Mutations in a nanobody designed against a Coriobacteriia CdiA nuclease domain protein

The surface covered by the nanobody consisted mainly of β-strands, with adjoining loops and the end of a helix, and mixed nonpolar and charged side chains. It belonged to a tRNA nuclease CdiA C-terminal domain-containing protein from Coriobacteriia. All interfaces were generated computationally, and the effects on binding were predicted from those models rather than measured.

Target sequence, possibly a single domain of the protein: MPETGNIVIQGGVKPWPHELRTAEALAAHDLTVTFLVRKEGEHQSSADVEIDGIEWEMKSPISNNLSNVQKTLRKAAHQSSCIIYDSQRVKNLTDQQIERELRKQAKAFRSIKHVIFVTKKRNLIDIK

Starting nanobody: EVQLLESGGGEVQPGGSLRLSCAASPLNISRSRMSWYRQAPGKQREWVSVISFLGIIEYAESVKGRFTISRDNAKNTLYLQMSSLRAEDTAVYYCARESKVGGEVIILSWGQGTLVTVKP

Modelled complex:
Amino acid sequence: MPETGNIVIQGGVKPWPHELRTAEALAAHDLTVTFLVRKEGEHQSSADVEIDGIEWEMKSPISNNLSNVQKTLRKAAHQSSCIIYDSQRVKNLTDQQIERELRKQAKAFRSIKHVIFVTKKRNLIDIK
Amino acid sequence: EVQLLESGGGEVQPGGSLRLSCAASPLNISRSRMSWYRQAPGKQREWVSVISFLGIIEYAESVKGRFTISRDNAKNTLYLQMSSLRAEDTAVYYCARESKVGGEVIILSWGQGTLVTVKP
């Protein structure tokens, strides 16, 4: 049976392994994730991926404290109003703790339109 | 393999209403860009409406204000509520699963279609 989700990598793009793991979790839940070629001269300000014609900023921080959630969302919000947060590399915090903090912080940032949380168990939670 | 099965077509008088359904399996429509298209006899298939996985909705200008797209994630079903129907709405209606990449729409799956006839 063909998979219903997919990962598309535009020519010349080489995603990091943790980015691929995030994309794999999204694709396992029927999303098509495209890693975009950055335009010449575009740095730091481009969203990393396109899903459903929308550019998303993917974040997978290495962290062990909840204060990092706010910092991560703040940085991501400068790049896109649509954010994917993956806890795969977050140590010593449960997904329940992270989910609660994500909901709090995403609500506080009016510029954020959508947040999808990818859990350690590779489930998707709609935060905002 | 993704299966999309439309139902709810039939004959209706001008000004009437119909509700089309599209049952999806094994696809989870809550995570999919889903759309309706239609094809009148002798014409090209044309886009009618779309709902993104985020719930963002768009309509073709010709149906705006008369048609409403929706979905029921619990039933895994896409709907098109059609009202104020006109003779020019007569067509086979198809649901579709789409992918949108770089502004380009690619149809991943088509349904079999359901016929809507608006009698003159």

Numbering ran sequentially along each chain, without an antibody scheme. Each mutant was made from, and compared with, the best design so far, and only improvements were carried forward.

The CDR1 mutation p.Arg33Trp was predicted to be deleterious. Binder Arg33 had rested against target Asp52 and formed a salt bridge with it, whereas tryptophan could not be placed reliably. Losing the charge pair was a plausible cause.

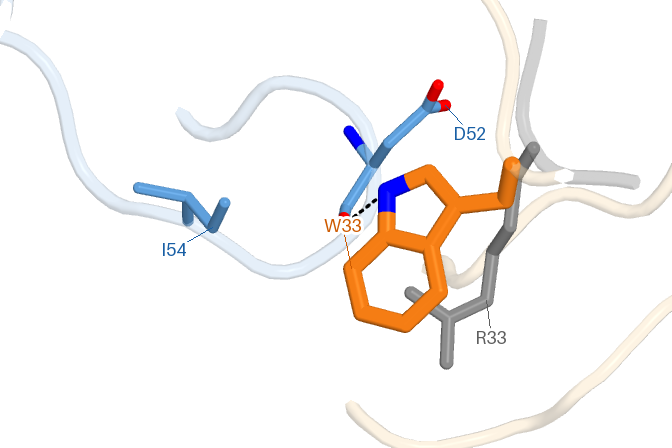
The p.Arg33Trp site, with the old side chain in gray, the new one in orange, and target Asp52 and Ile54 in blue. Throughout, dashed lines are the polar contacts of just the one model drawn; some don't hold up in repeat predictions, and the text doesn't count them.

A mutant combining p.Arg31Trp in CDR1 with p.Val101Ala in CDR3 was predicted to bind better and became the best design so far. Binder Arg31 had contacted target His29 and Leu124 and formed a salt bridge with Asp126. Tryptophan gave up that bridge and lay against target Leu31, Ile116 and Leu124, a nonpolar patch chemically suited to a broad aromatic ring. Binder Val101 had packed against target Thr34, while the smaller alanine only grazed Thr34 and Glu50. Both mutations were kept, although their contributions could not be separated.

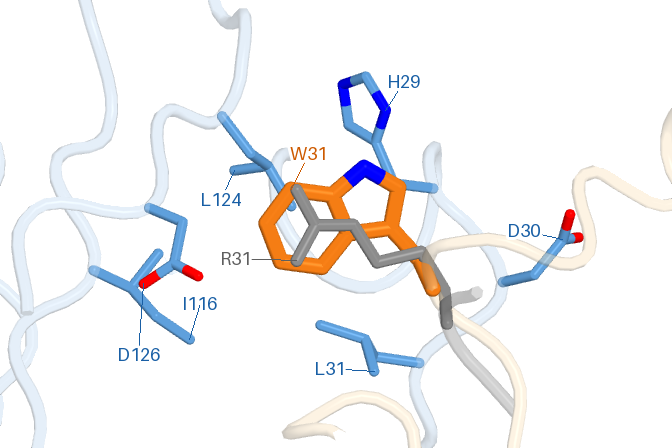
The p.Arg31Trp site with target His29, Leu31, Ile116, Leu124 and Asp126.

With p.Arg33Lys, the nanobody was predicted to bind much worse. Lysine retained the positive charge but had no dependable placement where arginine had paired with target Asp52. Charge alone therefore seemed insufficient, perhaps because arginine's flat guanidinium group reaches farther and can engage both oxygens of a carboxylate.

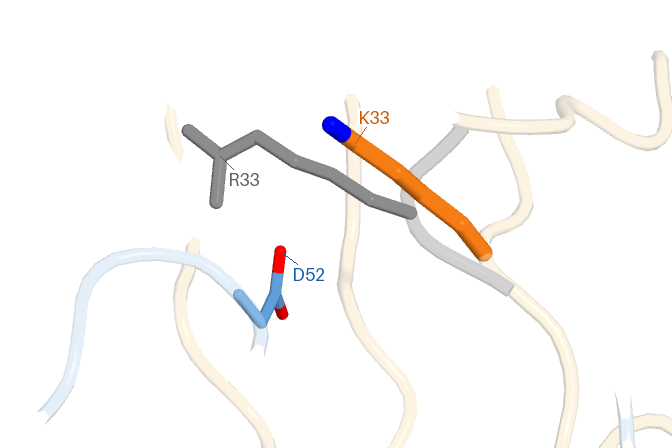
Binder p.Arg33Lys beside target Asp52.

In CDR1, p.Asn28Arg was predicted to be deleterious. A backbone hydrogen bond from binder Asn28 to target Asp30 gave way to a hydrogen bond from arginine to target His29, and binder Arg97 gained one to the Asp30 backbone. These exchanges did not readily explain the decline.

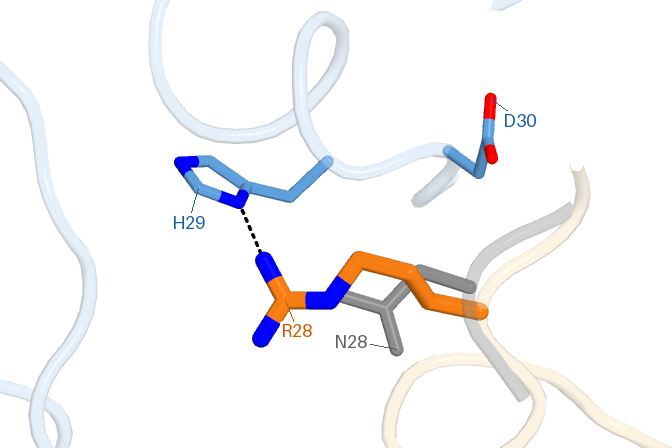
The p.Asn28Arg site with target His29 and Asp30.

A strongly deleterious effect was predicted for p.Trp31Val. The binder's tryptophan had spanned target Leu31, Ile116 and Leu124, and the position of valine was uncertain. Although nonpolar, valine was probably too short to cover the same patch.

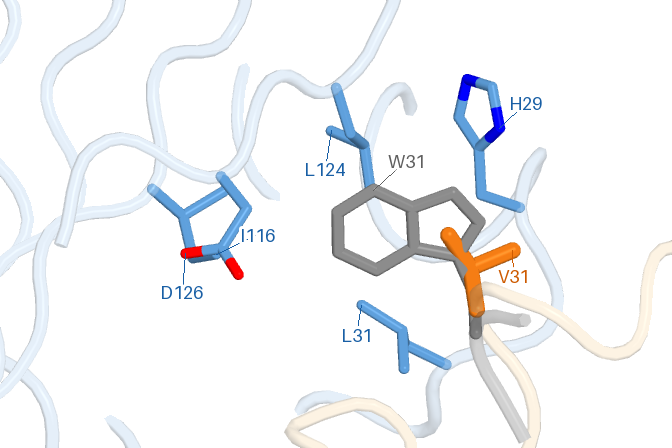
Binder p.Trp31Val shown with target Leu31, Ile116 and Leu124.

The CDR2 mutant p.Leu54Phe was predicted to bind worse. Binder Leu54 had nestled against target Ile54, Trp56 and His114, but no trustworthy arrangement emerged for phenylalanine. The larger, rigid ring may have been difficult to accommodate there.

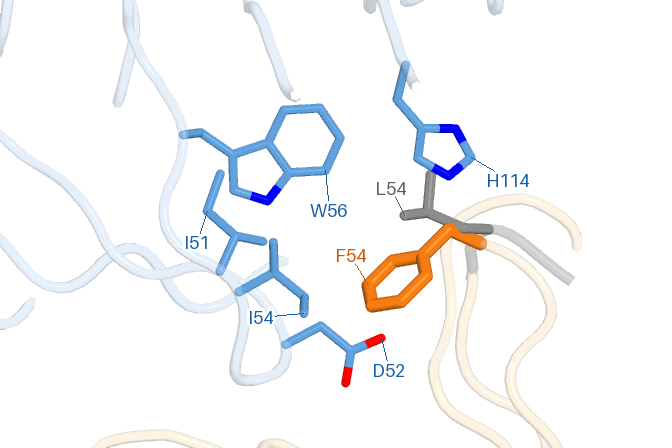
The p.Leu54Phe site with target Ile54, Trp56 and His114.

Together, p.Trp31Thr and p.Arg33His were predicted to be strongly deleterious. They removed both the ring that covered target Leu31, Ile116 and Leu124 and the arginine that paired with target Asp52, and neither replacement was modelled with confidence. Threonine is small and histidine is usually uncharged, so either could have contributed.

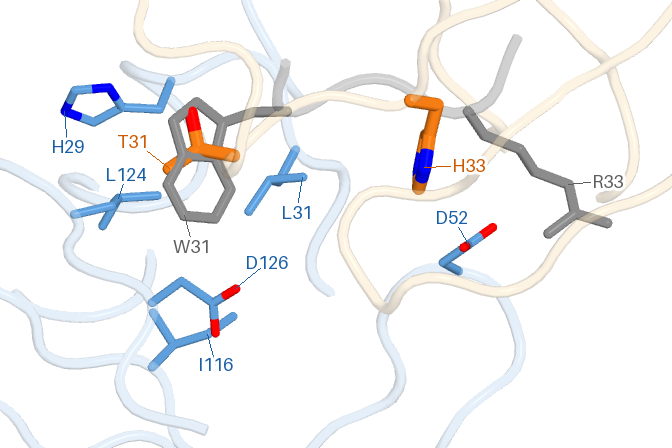
Binder p.Trp31Thr and p.Arg33His with target Leu31, Asp52, Ile116 and Leu124.

The p.Trp31Asn mutant was predicted to bind worse. Tryptophan's packing against target Leu31, Ile116 and Leu124 was exchanged for a small polar side chain of unclear position. Because nonpolar valine had fared even less well, side-chain size and shape appeared to matter here beyond hydrophobicity alone.

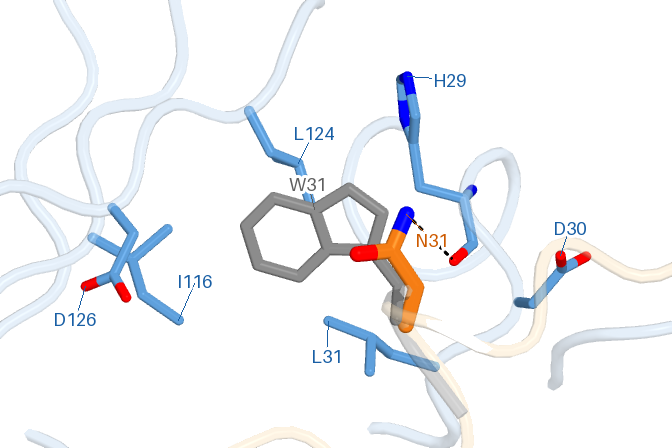
The p.Trp31Asn site with target His29, Leu31, Ile116 and Leu124.

Pairing p.Ser32Asn in CDR1 with p.Ile56Ser in CDR2 was predicted to be deleterious. Binder Ser32 had only brushed target Asp30, as binder Ile56 had target Ile54, and neither new residue could be located with certainty. Such marginal contacts left the outcome unexplained.

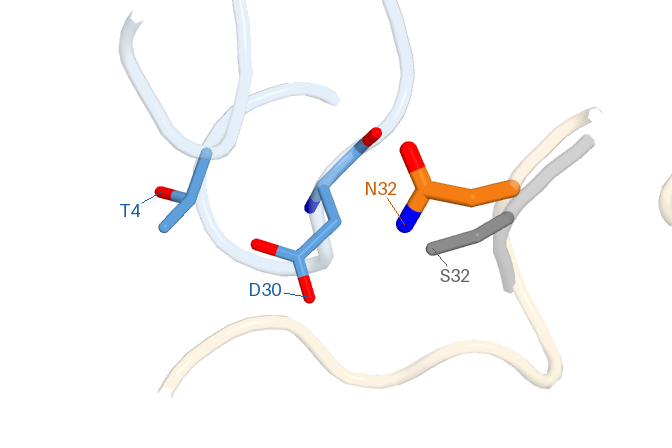
Binder p.Ser32Asn with target Thr4 and Asp30.

The double mutant p.Phe53Trp and p.Ala101His was predicted to bind far worse. Binder Phe53, in CDR2, had sat among target Leu31, Ile51, Asp52, Trp56 and Ile116, while binder Ala101 had scarcely reached target Thr34 and Glu50. The models left both replacements unresolved. Tryptophan might have crowded the largely nonpolar site, but an effect of the histidine could not be excluded.

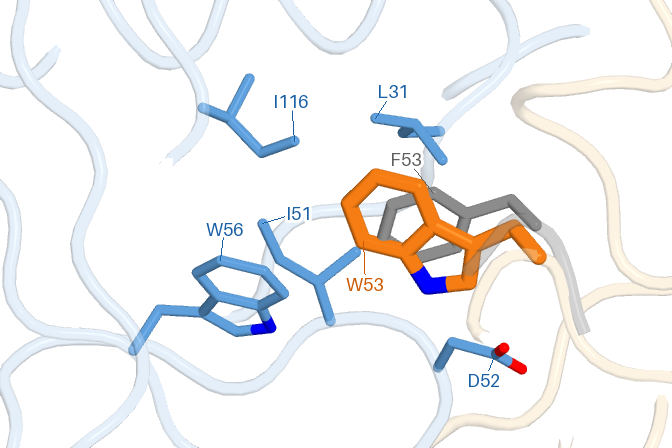
The p.Phe53Trp site with target Leu31, Ile51, Asp52, Trp56 and Ile116.

For p.Leu54Ser, the predicted effect was strongly deleterious. Leucine had offered a hydrocarbon surface to target Ile54, Trp56 and His114, whereas serine took up no well-defined position. A small hydroxyl-bearing side chain was presumably a poor partner for these aliphatic and aromatic groups.

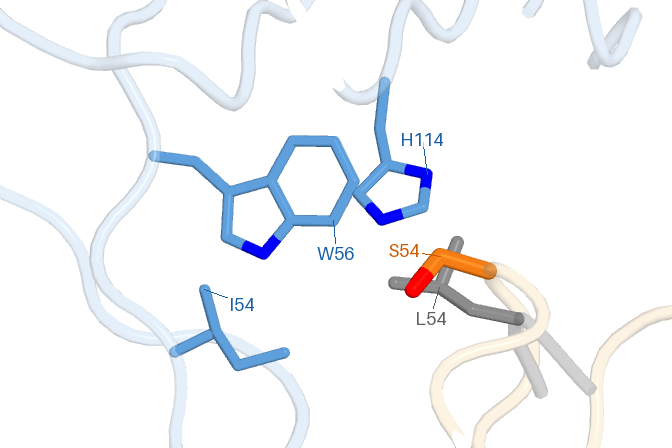
Binder p.Leu54Ser with target Ile54, Trp56 and His114.

The CDR3 mutant p.Gly102Leu was predicted to bind much better and became the best design so far. Leucine preserved the backbone hydrogen bond that glycine had made to target Glu50 and added packing against target Gln10 and Thr34. Elsewhere, binder Trp31 gained contact with target Ile125, and binder Ser32 packed against and hydrogen-bonded to target Asp30. Binder Lys100 lost its packing and backbone hydrogen bond with target Gly53. The benefit probably came in part from covering surface that glycine could not reach, since even polar residues such as glutamine and threonine present carbon atoms for packing.

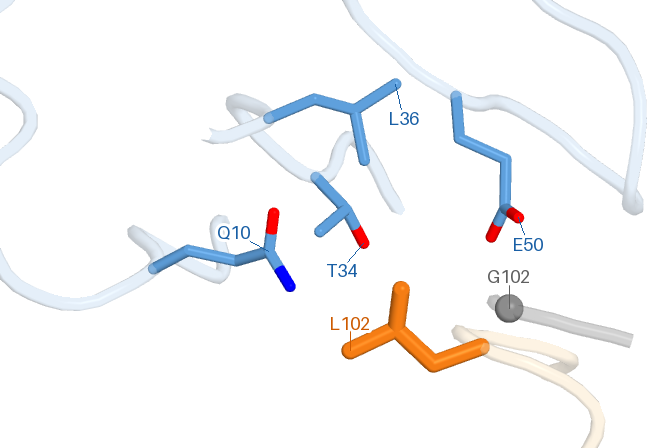
The p.Gly102Leu site with target Gln10, Thr34, Leu36 and Glu50.

The mutation p.Phe53Leu was predicted to be strongly deleterious. Leucine still touched target Leu31, Ile51 and Asp52 and made a backbone hydrogen bond to Asp52, but no longer reached Trp56 or Ile116. Renewed contact between binder Lys100 and target Gly53 did not compensate, suggesting that the phenyl ring was needed to fill the site.

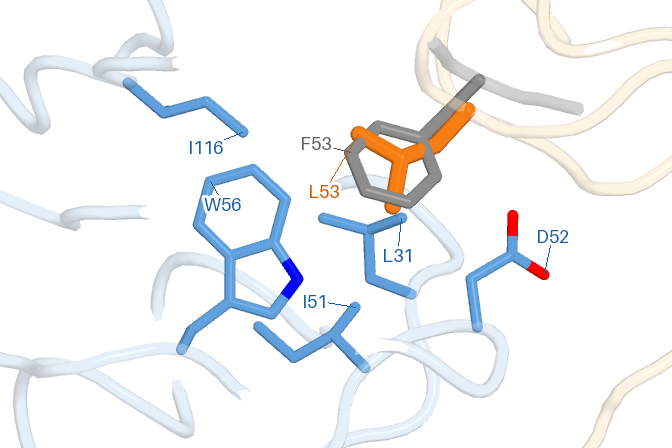
Binder p.Phe53Leu with target Leu31, Ile51, Asp52, Trp56 and Ile116.

With p.Ser99Glu in CDR3, the nanobody was predicted to bind worse. Glutamate hydrogen-bonded to target Thr32, as serine had, and also packed against it, while binder Ser32 lost its packing with target Asp30. The contacts gave no clear explanation, although partly burying a carboxylate can be costly.

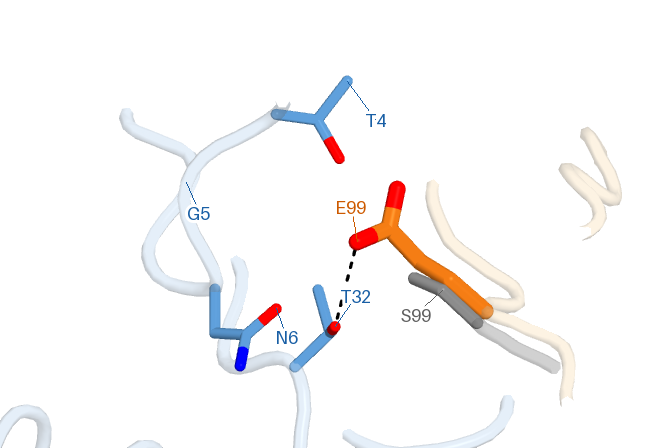
The p.Ser99Glu site with target Thr4, Gly5, Asn6 and Thr32.

Much worse binding was predicted for p.Arg97Ile in CDR3. Binder Arg97 had lain against target Asp30, formed a salt bridge with it and hydrogen-bonded to the backbone of target Glu3. Isoleucine made no persistent contact with the target, and packing between binder Ser32 and target Asp30 also disappeared. A short hydrocarbon side chain apparently could not replace these polar links.

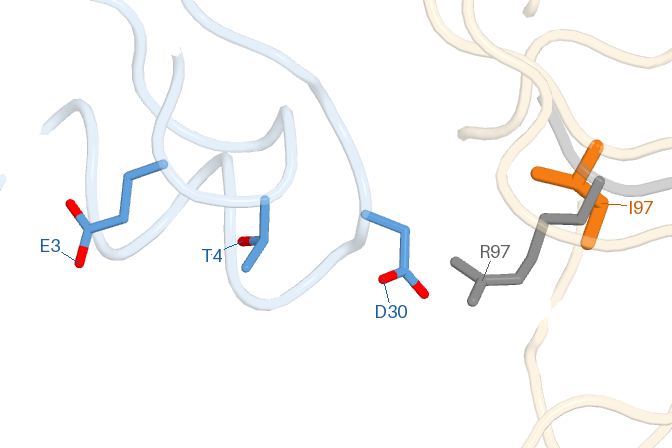
Binder p.Arg97Ile with target Glu3, Thr4 and Asp30.

The mutation p.Leu54Pro was predicted to be beneficial and was carried forward. Proline kept leucine's contacts with target Trp56 and His114 and added Ile116. Target Asp52 gained packing from binder Ser52 and Lys100 and a backbone hydrogen bond from binder Phe53, although binder Trp31 lost contact with target Ile125. Proline's compact nonpolar ring restricts the backbone and may have held CDR2 in a shape that suited this surface.

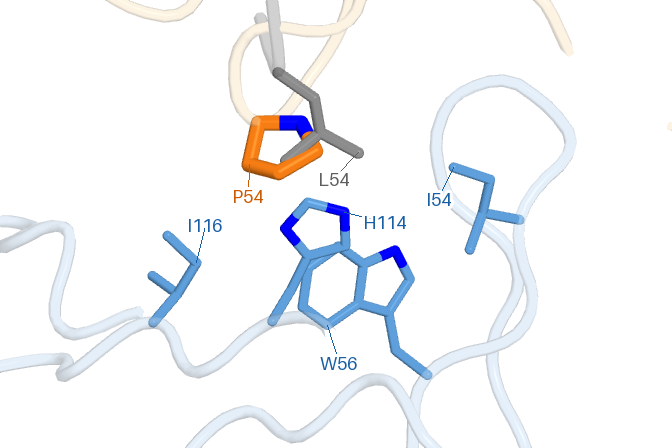
The p.Leu54Pro site with target Ile54, Trp56, His114 and Ile116.

The p.Arg33Tyr mutant was predicted to bind far worse. Tyrosine still lay against target Asp52 but could not form arginine's salt bridge, and binder Ser52 and Phe53 lost their contacts with that aspartate. Binder Trp31 gained contact with target Leu31 and Ile125, and binder Lys100 with target Gly53, but the disruption around Asp52 seemed to outweigh these additions.

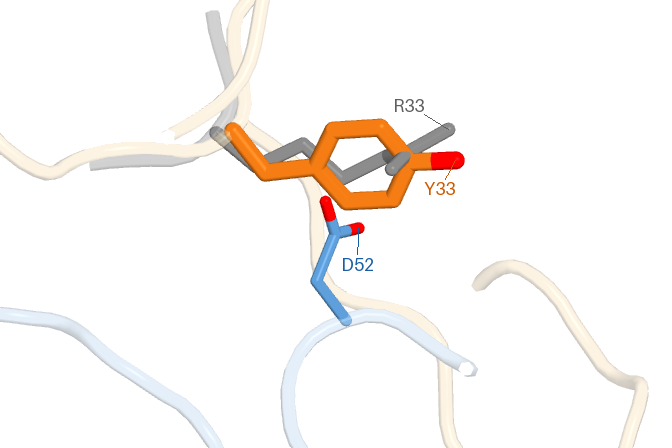
Binder p.Arg33Tyr beside target Asp52.

The best design overall carried p.Arg31Trp, p.Leu54Pro, p.Val101Ala and p.Gly102Leu. It was predicted to bind far better than the starting nanobody, and its interface was modelled with confidence.

Final nanobody: EVQLLESGGGEVQPGGSLRLSCAASPLNISWSRMSWYRQAPGKQREWVSVISFPGIIEYAESVKGRFTISRDNAKNTLYLQMSSLRAEDTAVYYCARESKALGEVIILSWGQGTLVTVKP

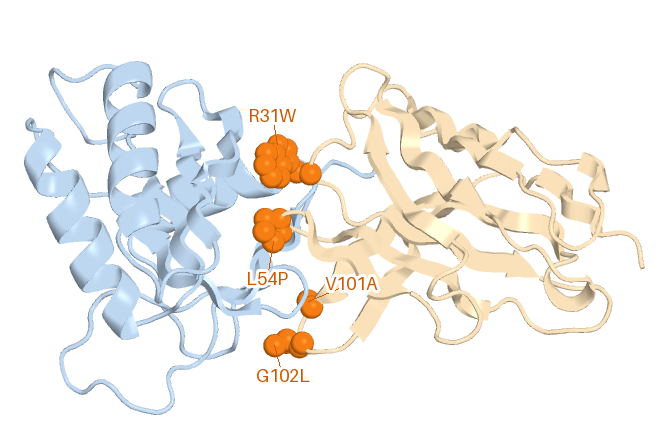
The whole final complex, with the target in pale blue, the binder in pale orange and side chains differing from the start as orange spheres.

The predictions favored a binder that covered the target's nonpolar strand residues with closely fitting side chains. Binder position 31 suited a large aromatic residue, with tryptophan finally lying against target His29, Ile116, Leu124 and Asp126. Position 53 suited phenylalanine, which reached from target Leu31 and Ile51 to Trp56 and Ile116. Position 54 suited a compact nonpolar residue, proline being the best tried. At position 102, leucine covered target Gln10 and Thr34 while keeping the backbone bond to Glu50.

Alongside this packing, the predictions favored arginines at binder positions 33 and 97, paired with target Asp52 and Asp30 respectively, supported by hydrogen bonds from binder Ser32 to target Asp30 and from binder Ser99 to target Thr32. They argued against replacing either arginine, even with lysine at position 33, and against shrinking the aromatic residues at 31 and 53. Serine or phenylalanine at binder position 54, arginine at 28 and glutamate at 99 were also predicted to weaken binding.